The target was the PRC barrel domain of ribosome maturation factor RimM from Clavibacter sepedonicus.

Target sequence: PDAWYDHQLVGLKVLRDGVEVGTVSLVDHFPAQDLLHVDTPSGTVLVPFVQAIVPSVDVEAGTLVITPPLGL

Starting antibody Fv, numbered sequentially along each chain: VH: QVQLVQSGAEVRKPGASVTVSCKTSGYTLSDYTLVWVRQAPGQGLEWMGVINTYSGRTYFAQKFKGRVTLTRDTSTSTVFMELSSLRSDDTAIYYCAREAYLFVGNIATTTMDFWGQGTLVTVSS VL: DIVMTQSPLSLPVTPGEAASISCRSSQSLVYSNGNSYLDWYLQKPGQSPQLLIYLASRRYTGVPHRFSGSGSGTEFTLKISRVEAEDVGVYYCMQDLSSITFGQGTKVEIK

The two are predicted to dock like this:
């Protein structure tokens, strides 16, 4: 069973290095992967929904953390 | 070093089930998704499905829906593929593969960067 | 499902010659970001497949520069500028835009 429903993820505040960088606007389910659409001031960024990139999700606090391998 | 080590060859009769394991090492299982691809003798590659080892979400090619189950055990870094109601045309080499994320600017895509050694499953009467 | 059609299916080459493999998709592989989601894999004899090219034209880490990919939309080409003996095997194009599918494969062998 899935750990999270899409509606729990949409609207979460996205934190990078403790700094708010945007908000999850959409969850895309491709056959091979799940992508979060993160709306930032500079545009929408696609973030793979795996632990290497999204190490924590806190639905209660309304946040999730990203640690992308390349500059976001 | 990333490694994907699959369980050994299996022989089954039509109608039976088979489970192939894929044990990963050199990385944390939930960091990357895992896909299954098969190759019948003398034939090309055929994608079967994927498991997001972090969320637990699975997705299967339509041909295999209802017959394939993917599960994960993060404590042993292992993914299991079970194929049921076997037919003679399920004879194939079954591969697990890790999906790497490749970034070009703000674009993320996946590709299968590490593959297991393959597991021959033979279905014969 | 998006059907991937490769040609030729068999390609005997002389070492040192160039080789070219075509791949056509039944619908556009361009995503809303303008990129074509088309990969090329090589399966050497007795081995698992290995990635060569992603996003139609991007060379994966460690892949020799004699391999190049081109094309967009529905028409794609993999070129090997000077074929070496180690390049023998079956080459597959693959789309991962929608319901991942592979081409039939192109067997490259030394003649």
């Amino acid at each position: 069973p899935d750990a999270w429903y899409d509606h729990q993820l949409v609207g979460l505040k996205v934190l990078r290095d403790g700094v708010e960088v945007g908000t999850v606007s959409l969850v895309d389910h491709f056959p091979a992967q799940d992508l979060l659409h993160v709306d930032t001031p500079s545009g929408t960024v696609l973030v793979p929904f795996v632990q290497a990139i999204v190490p924590s999700v806190d639905v209660e606090a309304g946040t999730l953390v990203i640690t992308p391998p390349l500059g976001l | 070093q990333v490694q994907l080590v699959q369980s050994g060859a299996e022989v089954r009769k039509p109608g039976a089930s088979v489970t192939v394991s894929c044990k990963t090492s050199g990385y944390t299982l939930s960091d990357y998704t895992l896909v299954w691809v098969r190759q019948a003798p003398g034939q090309g590659l055929e994608w079967m499905g994927v498991i997001n080892t972090y969320s637990g979400r699975t997705y299967f090619a339509q041909k295999f829906k209802g017959r394939v189950t993917l599960t994960r055990d993060t404590s042993t870094s292992t993914v299991f593929m079970e194929l049921s109601s076997l037919r003679s045309d399920d004879t194939a080499i079954y591969y697990c593969a890790r999906e790497a994320y490749l970034f070009v600017g703000n674009i993320a895509t996946t590709t299968m960067d590490f593959w297991g050694q393959g597991t021959l499953v033979t279905v014969s009467s | 499902d998006i059907v991937m059609t490769q040609s030729p299916l068999s390609l005997p080459v002389t070492p040192g010659e160039a080789a070219s493999i075509s791949c056509r998709s039944s619908q556009s592989l361009v995503y809303s970001n303008g990129n074509s989601y088309l990969d090329w894999y090589l399966q050497k004899p007795g081995q698992s497949p290995q990635l060569l090219i992603y996003l139609a034209s991007r060379r994966y880490t460690g892949v020799p520069h004699r391999f190049s990919g081109s094309g967009s939309g529905t028409e794609f080409t993999l070129k090997i500028s000077r074929v070496e003996a180690e390049d023998v095997g079956v080459y597959y194009c693959m789309q991962d835009l929608s319901s991942i599918t592979f081409g039939q494969g192109t067997k490259v062998e030394i003649k």

All structures and effects on binding described here were computed, and none was measured in an experiment.

## Mutant 1: heavy 54 and light 99

Changing heavy tyrosine 54 to methionine and light serine 99 to valine made predicted affinity much lower. In CDR-H2, Tyr54 had nestled against target Trp4, Phe49, Val50, Gln51 and Val54 and hydrogen-bonded to the target backbone, while light Ser99 only grazed target Pro31. The mutant could not be placed reliably. Losing the aromatic ring and its hydroxyl was the likelier cause, though neither edit was tried alone.

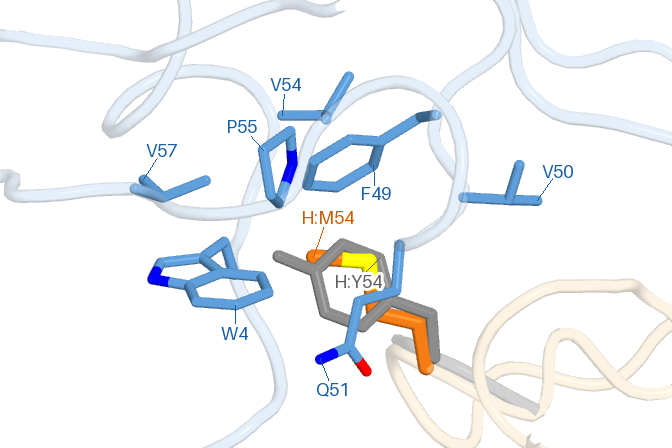
Heavy tyrosine 54 to methionine near target Trp4, Phe49 and Val50, with the old side chain gray, the new one orange and target residues blue. Dashes in these pictures mark polar contacts in a single prediction; the text follows the consensus of the predictions, so the two can differ.

## Mutant 2: heavy 54 and 57

Heavy tyrosine 54 to serine, paired with heavy arginine 57 to lysine, also gave much lower predicted affinity. Arg57 had formed a salt bridge with target Asp34, rested against His29 and hydrogen-bonded to the Phe30 backbone. No dependable complex emerged. Serine lacks tyrosine's bulk and lysine has fewer hydrogen-bond donors than arginine, so either edit could have contributed.

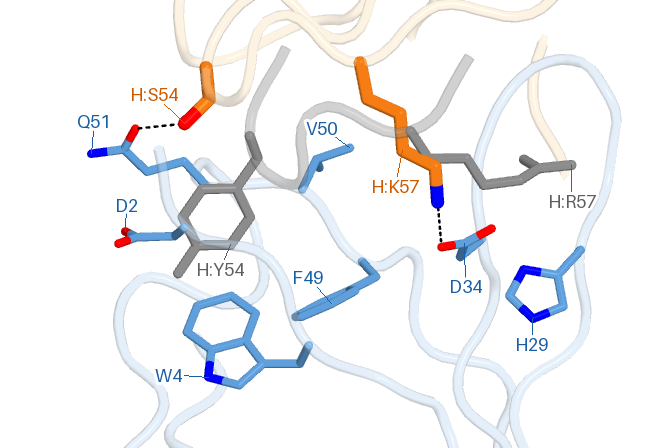
Heavy tyrosine 54 to serine and arginine 57 to lysine, with target Trp4, His29, Asp34 and Phe49.

## Mutant 3: heavy 30 and 32

With heavy serine 30 changed to alanine and heavy tyrosine 32 to histidine, predicted affinity was essentially unchanged. In CDR-H1, Ala30 gave up serine's side-chain hydrogen bond to target Gln51 but kept the packing and the bond between backbones, suggesting that the hydroxyl was dispensable. Neither residue at heavy 32 touched the target consistently.

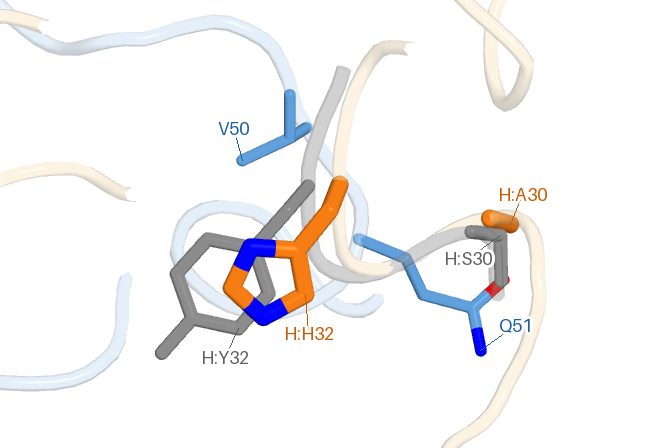
Heavy serine 30 to alanine and tyrosine 32 to histidine, with target Val50 and Gln51.

## Mutant 4: heavy 102

Heavy leucine 102 to aspartate raised predicted affinity. This CDR-H3 position had no persistent contact with the target before or after, so the contacts did not explain the gain. The edit was carried forward, making this mutant the current lead.

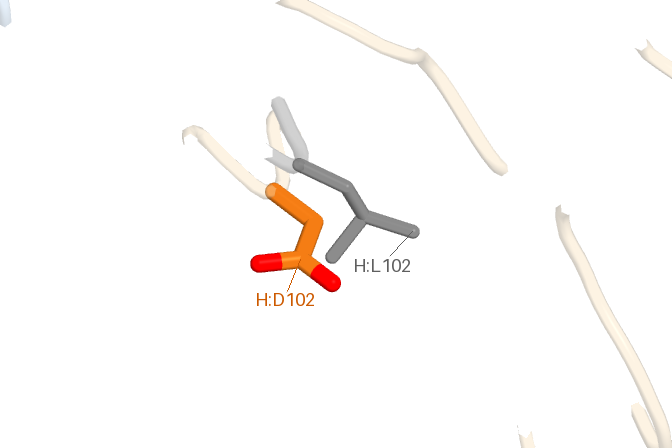
Heavy leucine 102 to aspartate, with no target residue close enough to be drawn.

## Mutant 5: heavy 32 and light 31

Heavy tyrosine 32 to valine and light tyrosine 31 to methionine left predicted affinity about level with the current lead. There, heavy Tyr32 lay against target Ala52, and light Tyr31, in CDR-L1, against target Phe30 and Leu46. Heavy Val32 merely brushed target Val50, and light Met31 made no lasting contact. Both rings appeared to contribute little, and the edits were not kept.

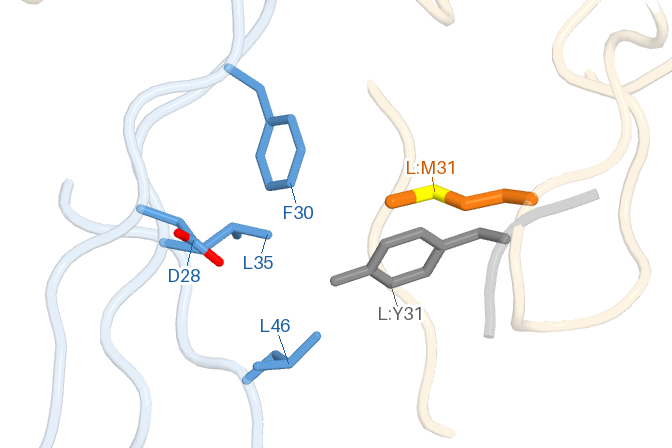
Light tyrosine 31 to methionine, with target Asp28, Phe30, Leu35 and Leu46.

## Mutant 6: light 31

Predicted affinity again held steady when light tyrosine 31 was changed to glutamate. Packing against target Phe30 and Leu46 disappeared, while heavy Phe103 picked up target Leu72. Tolerance of both methionine and a charged residue suggested that light 31 was peripheral.

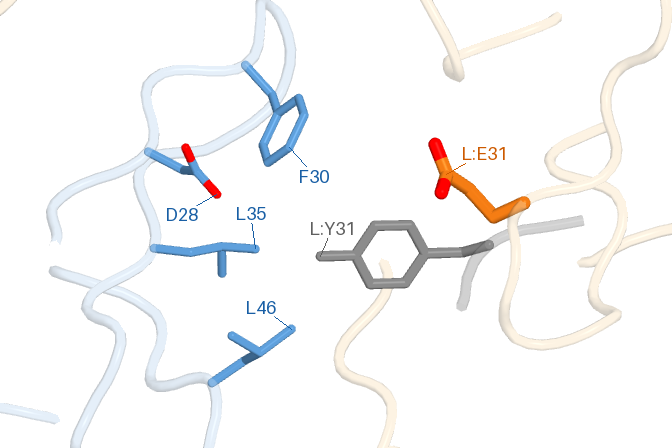
Light tyrosine 31 to glutamate, with target Asp28, Phe30, Leu35 and Leu46.

## Mutant 7: heavy 57

Heavy arginine 57 to proline sharply lowered predicted affinity. In the current lead, Arg57 engaged target His29, Phe30 and Asp34, and its backbone hydrogen-bonded to target Asp2. The mutant had no trustworthy binding arrangement. Proline removes both the charge and the backbone NH, and may also have distorted CDR-H2.

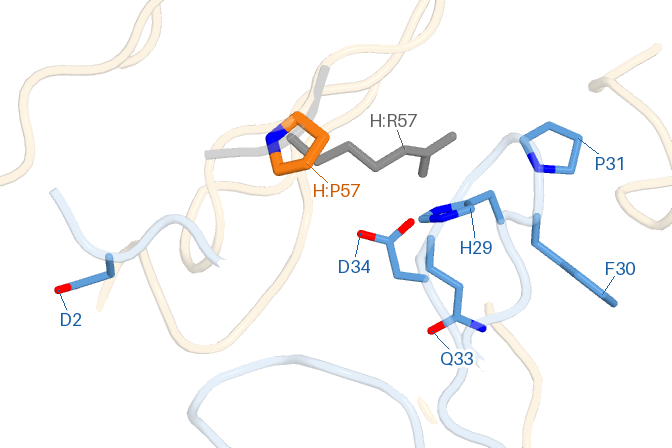
Heavy arginine 57 to proline, with target Asp2, His29, Phe30 and Asp34.

## Mutant 8: heavy 32 and 57

Heavy tyrosine 32 to serine together with heavy arginine 57 to lysine produced far lower predicted affinity. Ser32 exchanged packing against target Ala52 for a faint touch on Val50. Lys57 lost arginine's contacts and formed a salt bridge with target Asp6 instead. Neighbouring contacts shifted too, with heavy Tyr59 leaving target Pro31. Since heavy 32 had tolerated other replacements, lysine was the stronger suspect: positive charge alone seemed insufficient without arginine's flat, hydrogen-bonding guanidinium group.

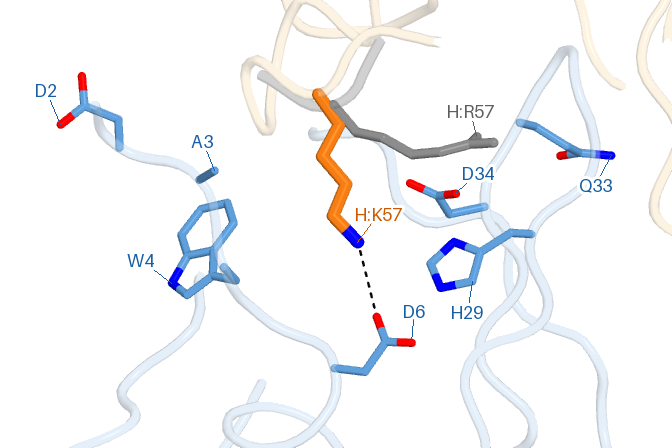
Heavy arginine 57 to lysine, with target Asp2, Asp6, His29 and Asp34.

## Mutant 9: heavy 52 and 106

Predicted affinity fell steeply with heavy asparagine 52 to threonine and heavy asparagine 106 to lysine. Asn52 had hydrogen-bonded to target Asp34 and the Phe49 backbone, whereas Asn106 only skimmed target Val45, Leu46 and Gly71. The modelled complex was too uncertain to reveal new contacts. Threonine may have been too short to bridge the same partners, or lysine may have fitted poorly.

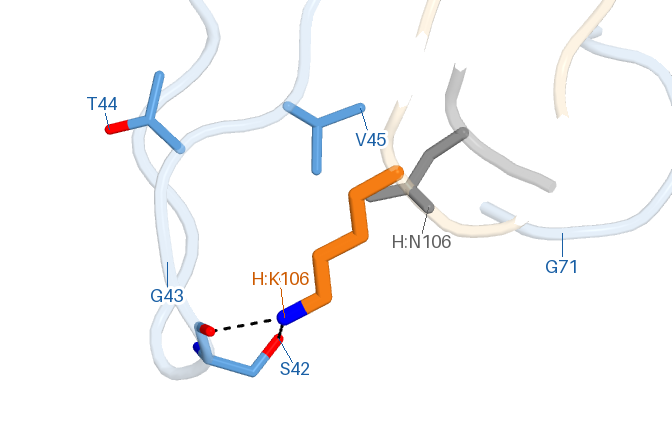
Heavy asparagine 106 to lysine, with target Thr44, Val45 and Gly71.

## Mutant 10: heavy 106

Heavy asparagine 106 to alanine made no appreciable difference to predicted affinity. Alanine still grazed target Val45 and Leu46, so the amide seemed unnecessary. This pointed toward heavy 52 in the previous mutant, without ruling out harm from a long, charged lysine at heavy 106.

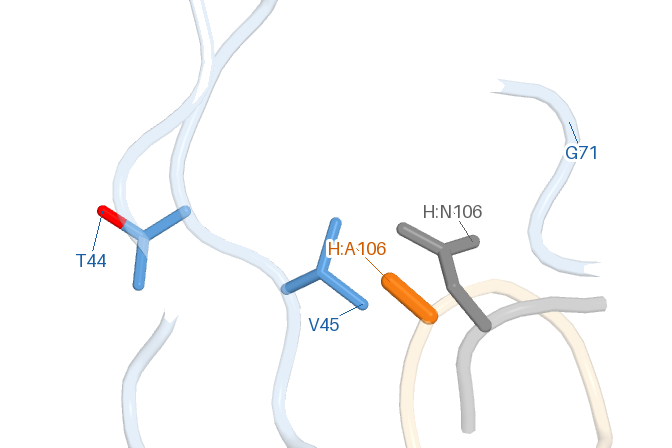
Heavy asparagine 106 to alanine, with target Thr44, Val45 and Gly71.

## Mutant 11: heavy 101

Changing heavy tyrosine 101 to methionine gave higher predicted affinity. Methionine kept tyrosine's packing against target Gln33, Pro48 and Val50. Nearby, heavy Asp102 reached target Leu72, heavy Phe103 met target Val45, and heavy Gly105 formed a backbone hydrogen bond with target Leu46, although heavy Asp31 lost a bond to target Ala52. The slimmer, flexible side chain may have let CDR-H3 settle closer. This mutant became the current lead.

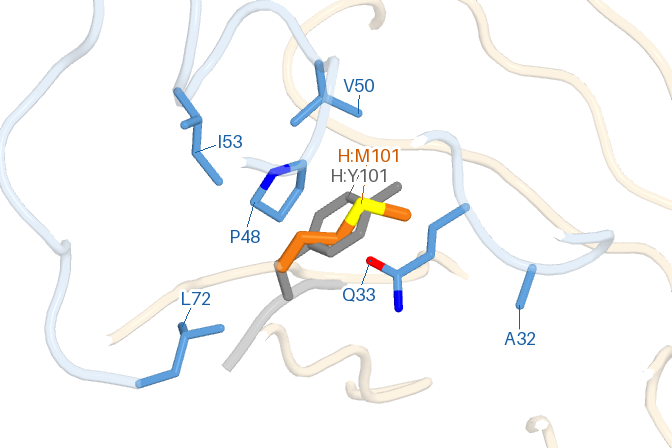
Heavy tyrosine 101 to methionine, with target Gln33, Pro48 and Val50.

## Mutant 12: heavy 108 and light 98

Heavy alanine 108 to isoleucine, combined with light serine 98 to arginine, made predicted affinity much lower. Ala108 had fitted against target Leu35 and Pro48; isoleucine kept Leu35 but traded Pro48 for Leu46. Light 98 touched target Pro31 only lightly either way. Heavy Asp102 and Phe103 lost their newly gained contacts, hinting that isoleucine displaced CDR-H3, though the arginine could also have been responsible.

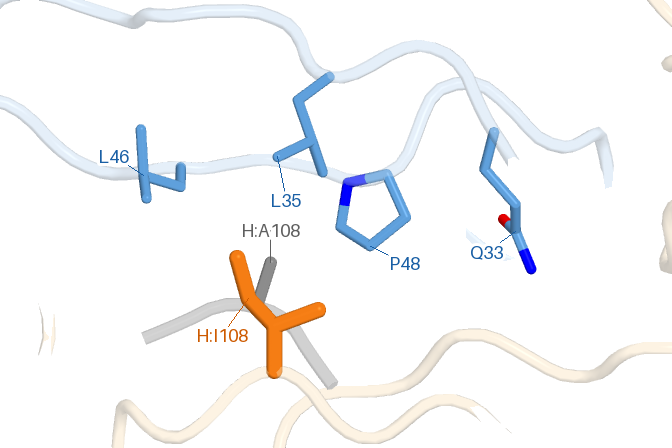
Heavy alanine 108 to isoleucine, with target Leu35, Leu46 and Pro48.

## Mutant 13: heavy 103 and light 99

With heavy phenylalanine 103 changed to tyrosine and light serine 99 to threonine, predicted affinity was higher. The ring stayed among target Val45, Val47, Pro48, Ile53 and Pro69, exchanged Leu46 for Pro68, and gained a hydrogen bond to the Thr67 backbone. Light Thr99, like serine, scarcely met target Pro31. Tyrosine's hydroxyl offered a plausible explanation, but its effect was not isolated. Both edits entered the current lead.

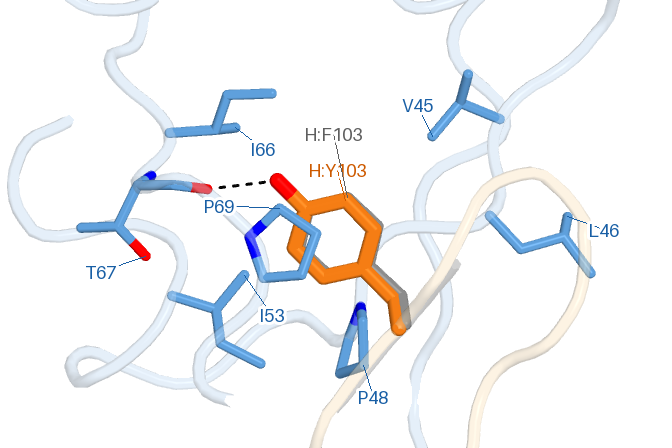
Heavy phenylalanine 103 to tyrosine, with target Val45, Pro48, Ile53, Thr67 and Pro69.

## Mutant 14: heavy 108

Heavy alanine 108 to valine left predicted affinity much as it was. Valine retained target Leu35 and Pro48 and added Leu46, while heavy Arg57 lost its backbone bond to target Asp2. The site apparently had room for a little more bulk without rewarding it, and alanine stayed.

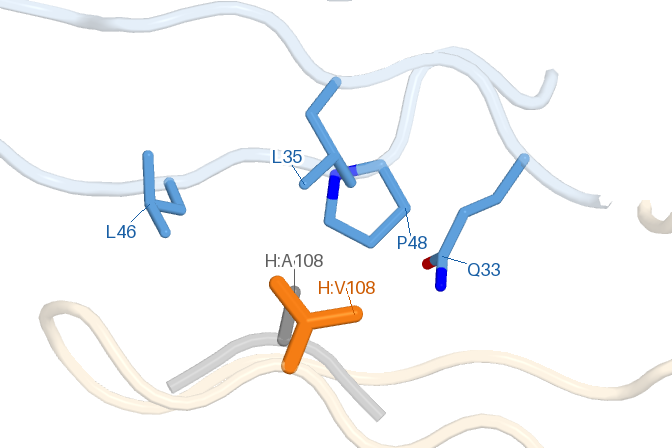
Heavy alanine 108 to valine, with target Leu35, Leu46 and Pro48.

## Mutant 15: light 96

Light aspartate 96 to glycine lowered predicted affinity. In CDR-L3, aspartate had only brushed target Ala32, and glycine made no stable contact. Among other shifts, heavy Met101 lost target Gln33 and heavy Asp102 lost a hydrogen bond to the target Leu70 backbone. Light Asp96 may therefore have helped indirectly, by supporting the neighbouring CDR-H3.

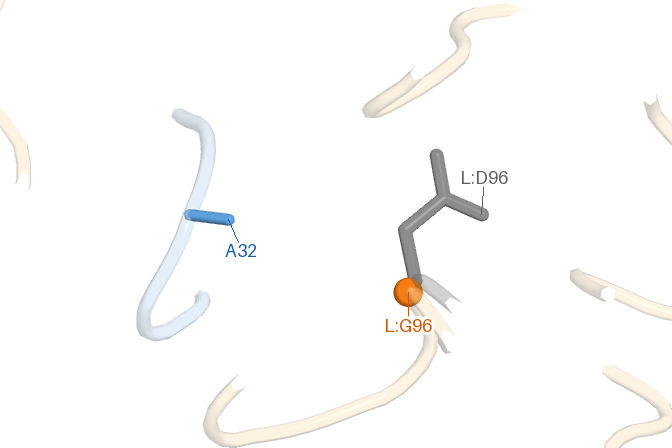
Light aspartate 96 to glycine, with target Ala32.

## Mutant 16: heavy 30

For heavy serine 30 to threonine, predicted affinity was about the same. Threonine preserved the packing and hydrogen bonding with target Gln51, while heavy Arg57 lost its backbone bond to target Asp2. As with alanine, the backbone contact at heavy 30 seemed to matter more than the choice of small side chain.

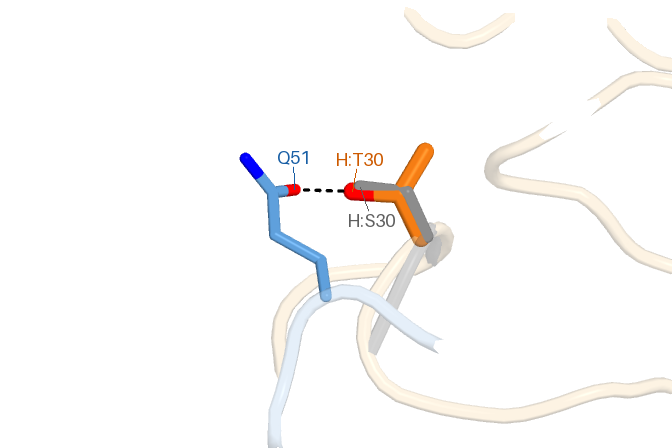
Heavy serine 30 to threonine, with target Gln51.

## The resulting design

Mutant 13 was the best design overall, with a confidently modelled interface and much higher predicted affinity than the start. It carried heavy tyrosine 101 to methionine, leucine 102 to aspartate and phenylalanine 103 to tyrosine, plus light serine 99 to threonine.

Final sequence: VH: QVQLVQSGAEVRKPGASVTVSCKTSGYTLSDYTLVWVRQAPGQGLEWMGVINTYSGRTYFAQKFKGRVTLTRDTSTSTVFMELSSLRSDDTAIYYCAREAMDYVGNIATTTMDFWGQGTLVTVSS VL: DIVMTQSPLSLPVTPGEAASISCRSSQSLVYSNGNSYLDWYLQKPGQSPQLLIYLASRRYTGVPHRFSGSGSGTEFTLKISRVEAEDVGVYYCMQDLSTITFGQGTKVEIK

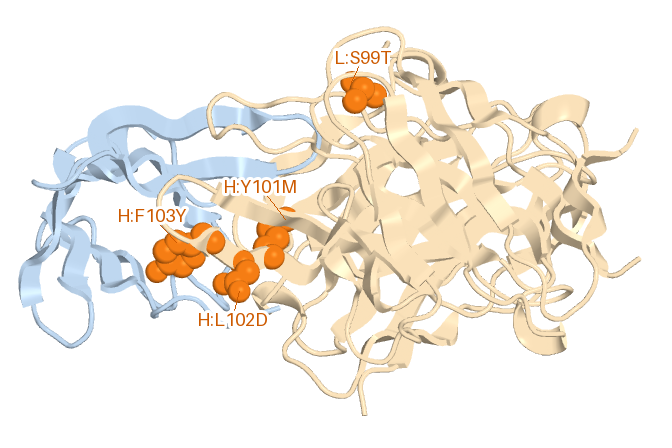
The whole final complex, with the target pale blue, the binder pale orange and side chains that differ from the start as orange spheres.

## What the predictions favor

The predictions favor keeping the CDR-H2 core: heavy Tyr54 against the hydrophobic patch around target Trp4 and Phe49, with heavy Asn52 and Arg57 engaging target Asp34 and nearby backbone. Every mutant altered at these positions had much lower predicted affinity, though only Arg57 was edited alone.

In heavy CDR-H3, they favor flexible, nonpolar methionine at 101 against target Pro48 and Val50, aspartate at 102, and an aromatic ring at 103, probably with a hydroxyl to reach the target Thr67 backbone. Heavy Asp102 initially made no steady contact, but in the final model it hydrogen-bonded to the backbone of target Leu70, Gly71 and Leu72. Small side chains suit heavy 106 and 108.

Heavy 30 and 32 and light 31 tolerated substitutions without predicted gain. The predictions argue against proline or lysine at heavy 57, glycine at light 96, and the pairing of heavy Ile108 with light Arg98.